The binder covered a mixed surface on the bacteriophage CI repressor from Sodalis: a hydrophobic patch on its helices, a loop with exposed backbone alongside, and a polar rim.

Target sequence: MNYSTKPILTINFKAGGGAVLDRIIQSYGFDTKIEYCKHLGITASNLSMRYKRDLYPSDLVVKCLVNTGVRMEWLTGGQ

Starting minibinder, 66 residues: SEIIRFLFQHVKHYKKQGGGLDFYKENKKDIIKLLKKSGVSDEEIKEVLKKMYILIKKDEDEEENQ

The predicted pose of the binder on its target:
């Protein structure tokens, strides 16, 4: 029974990695995914494969929180 | 701290995806910056990094119970 909770962030790692990637790129304020790739030092093909696999990008989330000031809840779950 | 719990959730998930100590090594500087931005003392940051390292290595113990 949930009676009095501080919001405990619970991450749905299966909700779709692509949506998280979109929010990451938005957080940096880049107009293109290519700008994001240049920032990270990864290839466009690498980023495209992450979207295709739709896996939660744990490493990129951490980097994003450091490099931006976005809220953890929004970045991971869209809230 | 909320940020510390958040970091450990991500470390655990990265490990399940086949990652390992490379997450720690590649992101150590970023993790330190994030913790400092959140007001975590230098002393506590050292403890977080130590616990994170132990957590990554500890995952291997679960399957040995059989």
């Amino acid at each position: 029974m949930n009676y009095s909770t501080k919001p405990i962030l619970t991450i749905n790692f299966k909700a779709g990695g692509g949506a998280v990637l979109d929010r990451i790129i938005q957080s940096y304020g880049f107009d293109t995914k290519i700008e994001y790739c240049k920032h990270l030092g990864i290839t466009a093909s690498n980023l495209s494969m992450r979207y295709k696999r739709d896996l939660y990008p744990s490493d990129l989330v951490v980097k994003c929180l450091v490099n931006t000031g976005v809220r953890m809840e929004w970045l991971t779950g869209g809230q | 701290s909320e940020i510390i719990r958040f970091l450990f959730q991500h470390v655990k998930h990265y490990k399940k995806q086949g990652g390992g100590l490379d997450f720690y090594k590649e992101n150590k500087k970023d993790i330190i910056k994030l913790l400092k931005k959140s007001g975590v003392s230098d002393e506590e940051i050292k403890e977080v990094l130590k616990k994170m390292y132990i957590l990554i290595k500890k995952d291997e113990d679960e399957e040995e119970n059989q």

From the binder's first helix, Phe6 sat among target Leu9, Ile11, Val61, Leu65, Met72 and Thr76, while the second helix lay over target Asp59, Lys63, Leu65 and Val66. All structures and binding effects here, however plausible, were computed rather than measured. Each variant was made from the baseline, the best design up to that point, and compared with it.

## Variant 1: positions 10 and 58

Mutating binder His10 to Gln and Lys58 to Arg was predicted to be tolerated, with no gain. Glutamine kept contact with target Tyr56, lost Ile11 and Val61, and moved its hydrogen bond from Tyr56 to Ser58, perhaps an even trade. Binder position 58, on the third helix, stayed off the interface.

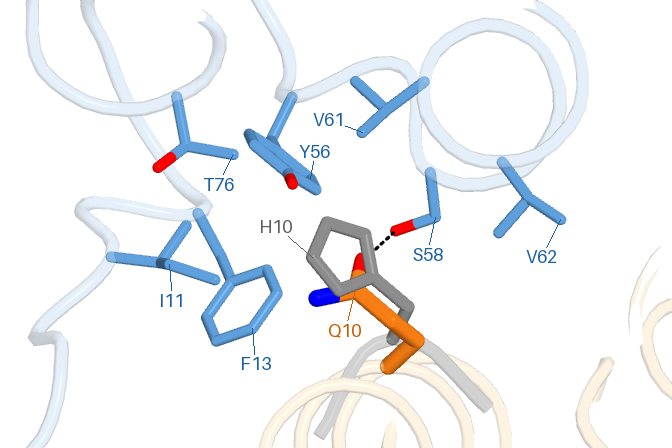
His10 to Gln, with the old side chain gray, the new one orange, and target residues including Tyr56 and Ser58 blue. Only one of the repeated predictions is pictured each time, with dashes for its possible hydrogen bonds; some don't hold up in repeat predictions, and the text doesn't count them.

## Variant 2: positions 26 and 30

Glu26 to Asp with Asp30 to Ser left predicted binding about level. Position 26 only grazed target Lys63 either way. Ser30 gave up the salt bridge to that lysine and touched target Val66, suggesting the charge pair was dispensable.

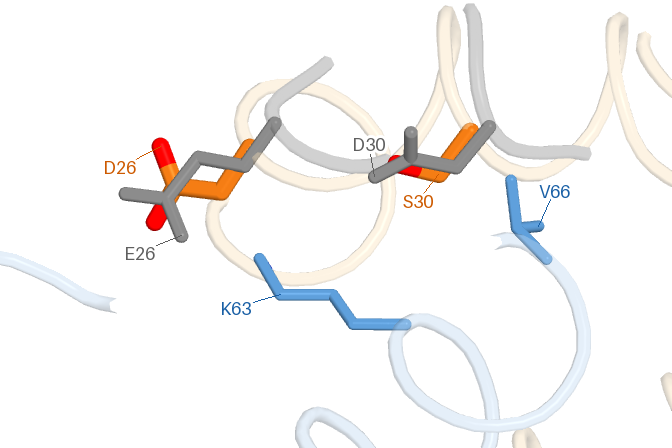
Asp30 to Ser and Glu26 to Asp, with target Lys63 and Val66.

## Variant 3: positions 5 and 6

Arg5 to Lys plus Phe6 to Ser was predicted to diminish binding. The binder could not be placed reliably, so its new contacts were unknown. Arg5 had touched target Ile8 and hydrogen-bonded to the Leu9 backbone, but the likelier problem was leaving a small polar serine in place of a ring surrounded by hydrophobic groups.

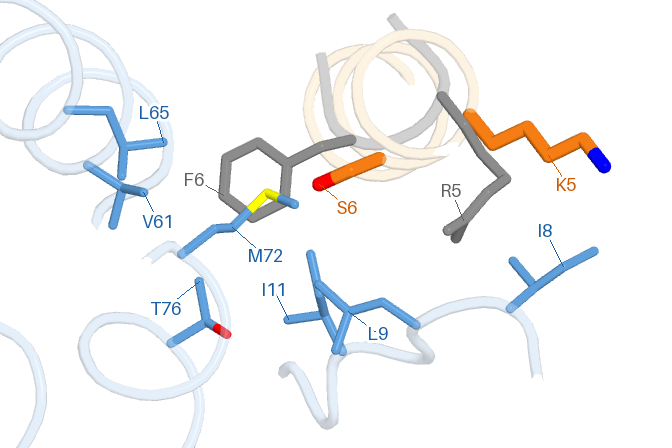
Phe6 to Ser and Arg5 to Lys, with target Ile8, Leu9, Ile11 and Met72.

## Variant 4: positions 5 and 34

Changing Arg5 to Val and Leu34 to Val made little predicted difference. Val5 lost the hydrogen bond to target Leu9 and merely brushed Ile8, so arginine appeared optional. Val34, smaller but still hydrophobic, kept leucine's contacts with target Leu65 and Val66.

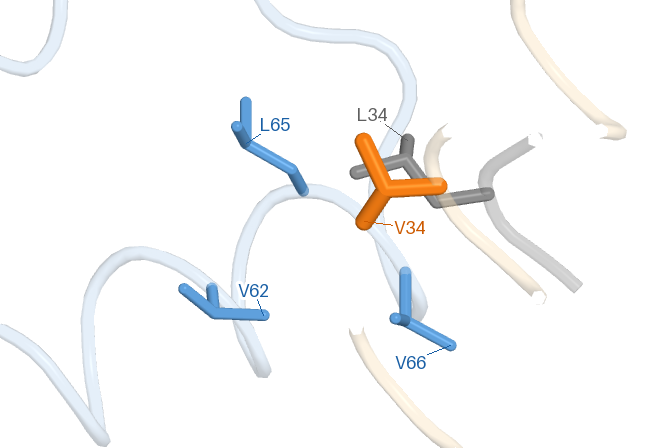
Leu34 to Val beside target Val62, Leu65 and Val66.

## Variant 5: positions 26 and 27

Glu26 to Thr and Asn27 to Gln were predicted to be neutral together, so the starting design remained the baseline. Thr26 made no lasting contact, and Gln27 rested against target Asp59 instead of hydrogen-bonding to Lys63. Again, a bond to that lysine seemed expendable.

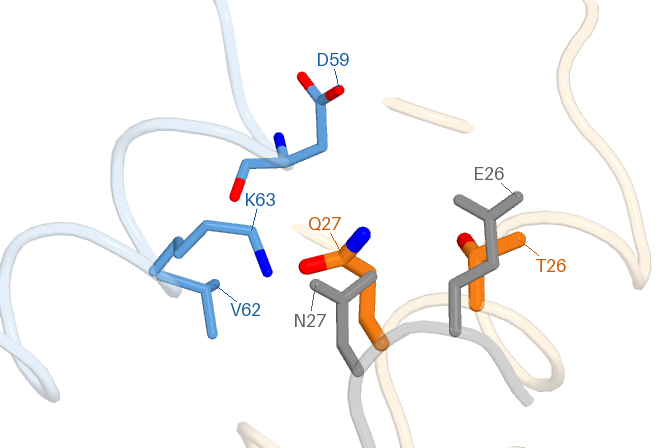
Asn27 to Gln and Glu26 to Thr, with target Asp59, Val62 and Lys63.

## Variant 6: positions 47 and 55

Glu47 to Lys with Leu55 to Phe was predicted to boost binding greatly, and both mutations entered the baseline. Neither third-helix position contacted the target steadily, before or after. Elsewhere, binder Gln9 gained a hydrogen bond to the target's Ile11 backbone and binder Tyr14 gained one to target Ser58, while some other contacts lapsed. A shift in the helices is possible, but direct contacts did not explain the gain.

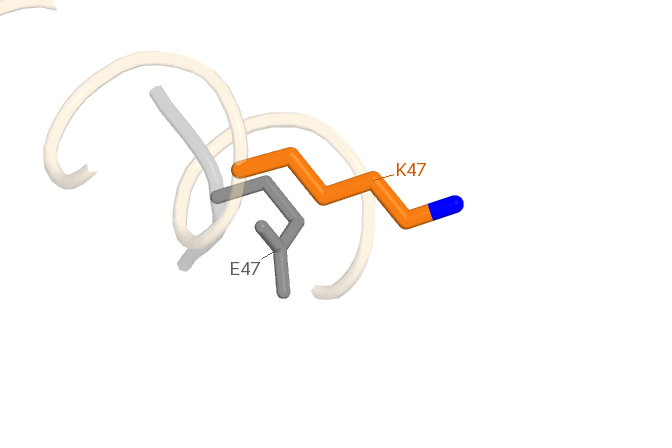
Glu47 to Lys, with no target residue near enough to show.

## Variant 7: positions 5 and 10

Predicted binding fell with Arg5 to Ile and His10 to Leu. Ile5 kept contact with target Ile8 but lost the bond to Leu9. Leu10 lay against target Ile11, Tyr56 and Ser58, unable to hydrogen-bond to Tyr56 as histidine had. Since Val5 and Gln10 had been tolerated, the loss of polarity at position 10 was the more plausible cause.

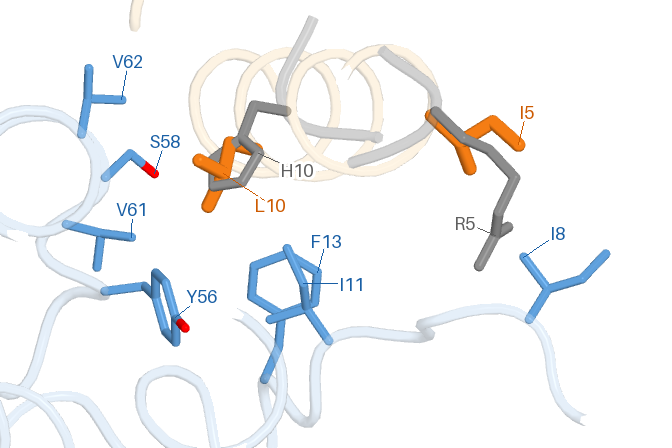
His10 to Leu and Arg5 to Ile, with target Ile8, Ile11, Tyr56 and Ser58.

## Variant 8: positions 6 and 34

Phe6 to Val combined with Leu34 to Asp was predicted to be severely damaging. Of the target residues that had surrounded the ring, valine reached only Met72. Position 34 shifted from target Leu65 to Val66, bringing a charge to a hydrophobic surface, and binder Gln9 lost its backbone bonds. Either mutation could have been costly.

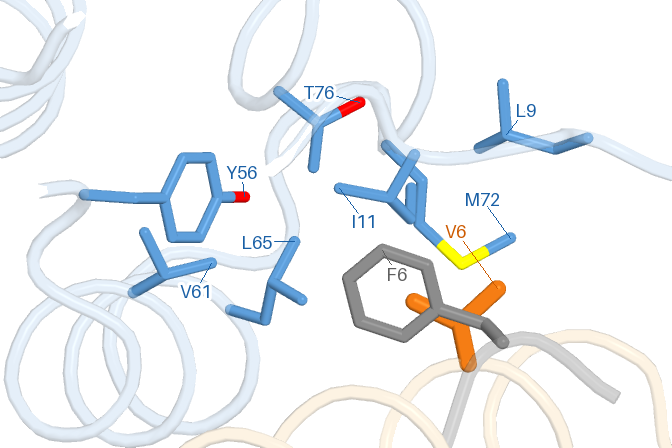
Phe6 to Val among target Leu9, Ile11, Val61, Leu65 and Met72.

## Variant 9: positions 3 and 6

Ile3 to Tyr and Phe6 to Leu were together predicted to diminish binding sharply. Position 3 touched target Met72 in both forms. Leu6 retained target Leu9, Ile11 and Met72 but lost Val61, Leu65 and Thr76. Hydrophobicity without the ring's size was probably insufficient, although the tyrosine may have contributed.

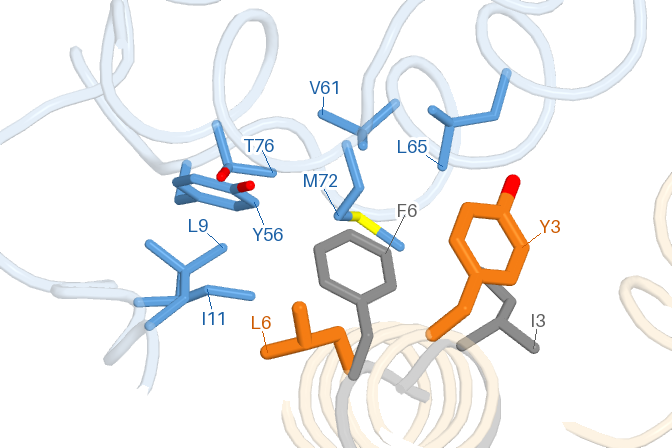
Phe6 to Leu and Ile3 to Tyr, with target Val61, Leu65, Met72 and Thr76.

## Variant 10: positions 9 and 37

A large predicted loss followed Gln9 to Glu and Lys37 to Met, with no trustworthy placement of the binder. Gln9 had hydrogen-bonded to the target backbone at Leu9 and Ile11, and Lys37 at Leu65, Val66 and Thr68. Neither new side chain can normally donate a hydrogen bond to a backbone carbonyl, which may explain the result.

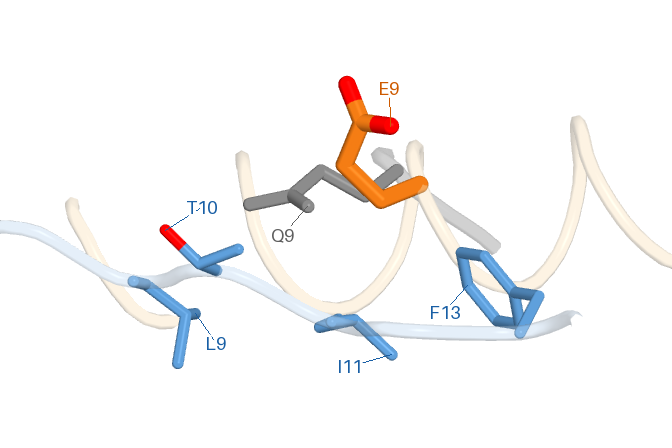
Gln9 to Glu beside target Leu9, Thr10, Ile11 and Phe13.

## Variant 11: positions 2 and 37

Glu2 to Asn paired with Lys37 to Ser was predicted to be very damaging. Asn2 removed a negative charge close to target Glu73, in principle a relief, but made only glancing contacts. Ser37 lost all of lysine's backbone bonds, presumably being too short to reach the end of the target helix.

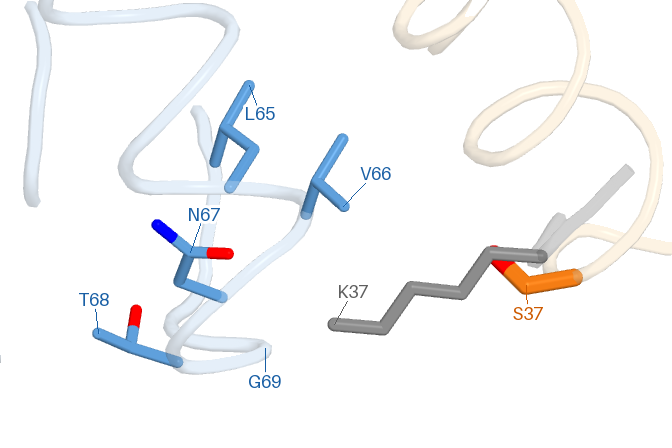
Lys37 to Ser, with target Leu65, Val66 and Thr68.

## Variant 12: positions 5 and 34

With Arg5 to Trp and Leu34 to Ile, predicted binding dropped steeply. Tryptophan lost arginine's backbone bond and lay on target Leu9 and Ile11, while binder Gln9 lost its hydrogen bonds to those same residues. The bulky ring may have crowded it out. Ile34 added target Val62 and Val66 to the Leu65 contact, and its effect could not be separated.

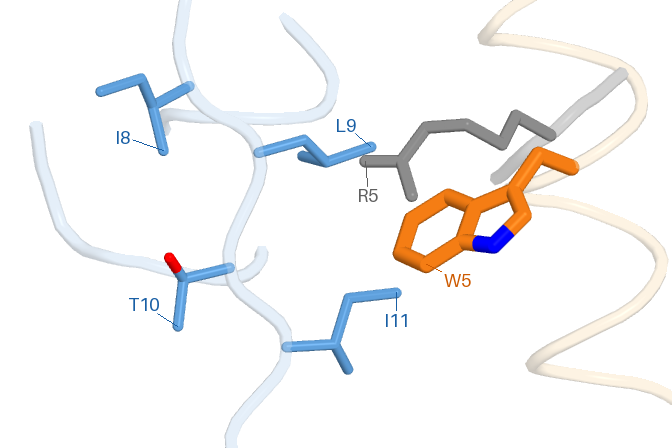
Arg5 to Trp along target Ile8, Leu9, Thr10 and Ile11.

## Variant 13: positions 5 and 37

Arg5 to Asn with Lys37 to Leu was predicted to diminish binding. Asn5 preserved the bond to the target's Leu9 backbone, though not the Ile8 contact. Leu37 still touched target Val66 but had no amine for the backbone bonds, the likelier source of the loss.

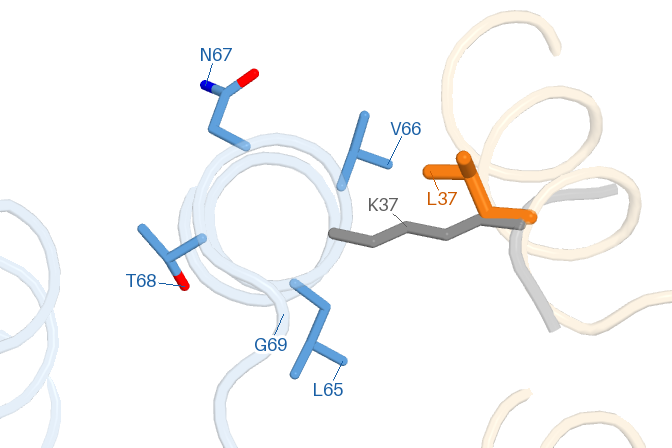
Lys37 to Leu near target Leu65, Val66 and Thr68.

## Variant 14: positions 5 and 37 again

Mutating Arg5 to His and Lys37 to Arg was predicted to be strongly damaging. His5 touched target Ile8 without bonding to Leu9. Arg37 kept the positive charge and the bonds to target Leu65 and Val66, but missed Thr68. Its broad, flat tip may have fitted less well than lysine's compact amine, though these modest changes did not fully explain so large a drop.

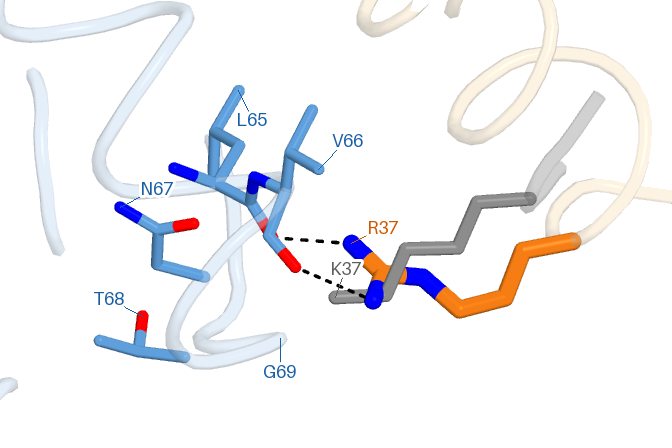
Lys37 to Arg, with target Leu65, Val66 and Thr68.

## Variant 15: positions 11 and 14

Val11 to Ile plus Tyr14 to Glu was predicted to be advantageous, and the pair was carried forward. Position 11 had no regular target contact in either form, while Glu14 touched and hydrogen-bonded to target Ser58, as tyrosine had. Binder Gln9 and Phe23 gained contacts with target Phe13 and Asp59, respectively, hinting at a subtle resettling that could not be assigned to either mutation.

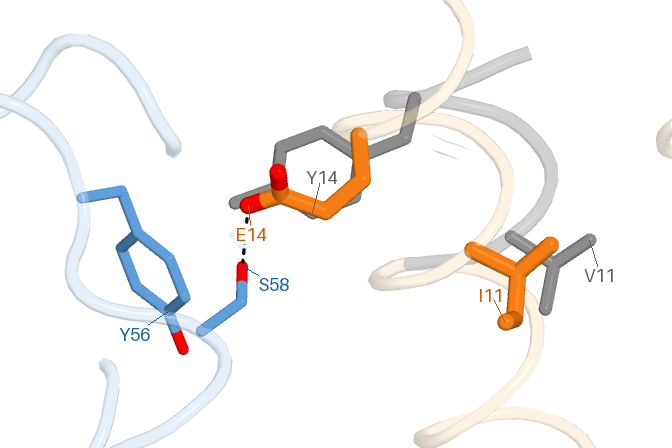
Tyr14 to Glu and Val11 to Ile, with target Tyr56 and Ser58.

## Variant 16: positions 25 and 38

Lys25 to Leu and Ser38 to Asn were jointly predicted to boost binding, giving a new baseline. Neither original second-helix residue had engaged the target. Leu25 did not either, and Asn38 only skimmed target Met72, so the contacts offered little explanation.

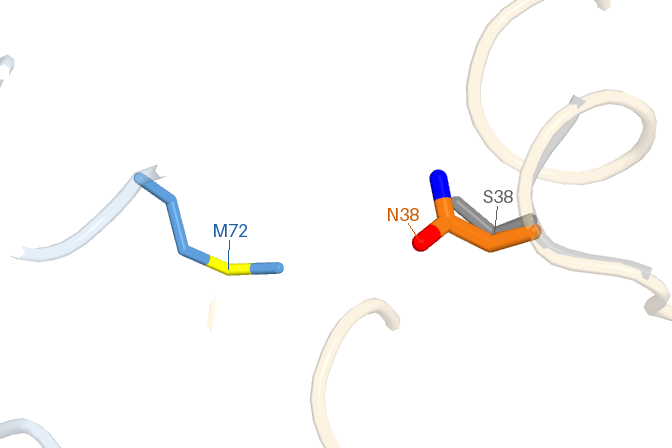
Ser38 to Asn near target Met72.

## Variant 17: positions 14 and 34

Glu14 to Asn alongside Leu34 to Ile was predicted to be damaging. Asn14 kept the hydrogen bond to target Ser58 but no longer nestled against it. Ile34 added target Val62 to Leu65 and Val66. As in variant 12, isoleucine's wider contact accompanied a loss, but neither variant tested it alone.

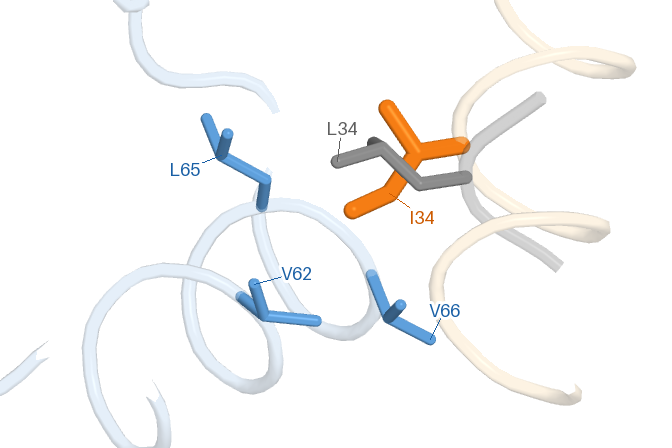
Leu34 to Ile against target Val62, Leu65 and Val66.

## Variant 18: positions 30 and 31

Asp30 to Arg with Ile31 to Leu was predicted to diminish binding greatly. Arg30 exchanged the salt bridge with target Lys63 for contact with Val66 and a hydrogen bond to Asn67, while position 31 stayed marginal. Binder Gln9 lost its bonds to the target loop. Because Ser30 had been tolerated, added bulk or positive charge shifting the binder seemed a likelier cause than the missing bridge.

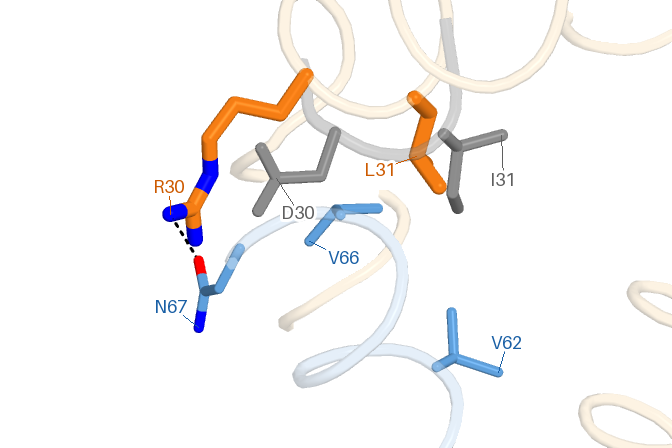
Asp30 to Arg and Ile31 to Leu, with the old binder overlaid on the new pose beside target Val62, Val66 and Asn67.

## The resulting design

The best design was variant 16, predicted to bind far better than the start. It carried Val11 to Ile, Tyr14 to Glu, Lys25 to Leu, Ser38 to Asn, Glu47 to Lys and Leu55 to Phe.

Final sequence: SEIIRFLFQHIKHEKKQGGGLDFYLENKKDIIKLLKKNGVSDEEIKKVLKKMYIFIKKDEDEEENQ

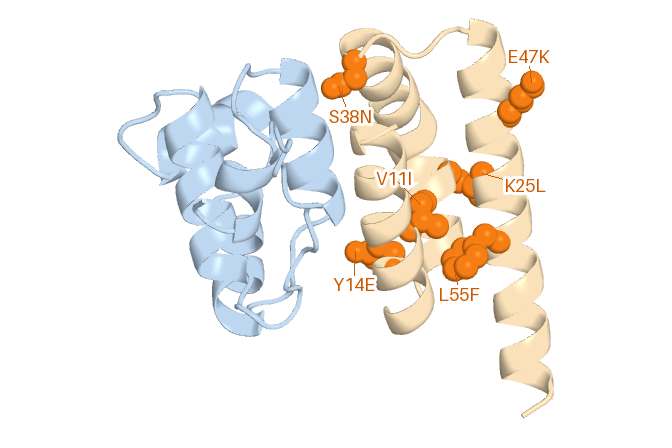
The whole final complex, with the target pale blue, the binder pale orange and the mutated side chains as orange spheres.

## What this target wants

The predictions favored a binder anchored by a large aromatic ring, Phe6, in the hydrophobic patch, and by hydrogen-bond donors aimed at the target backbone: Gln9 at the loop and Lys37 at the helix end. Every variant that replaced one of these fared worse, though each carried a second mutation.

Around those anchors, they favored hydrogen-bonding side chains at binder positions 10 and 14, facing target Tyr56 and Ser58, and leucine or valine at position 34 against target Leu65 and Val66. The gains came from pairs of mutations lying mostly outside the direct interface, with the anchors intact.

The predictions argued against shrinking position 6, removing the donor at 9 or replacing the lysine at 37, even with arginine. More tentatively, they disfavored tryptophan at 5, leucine at 10, arginine at 30, and aspartate or isoleucine at 34.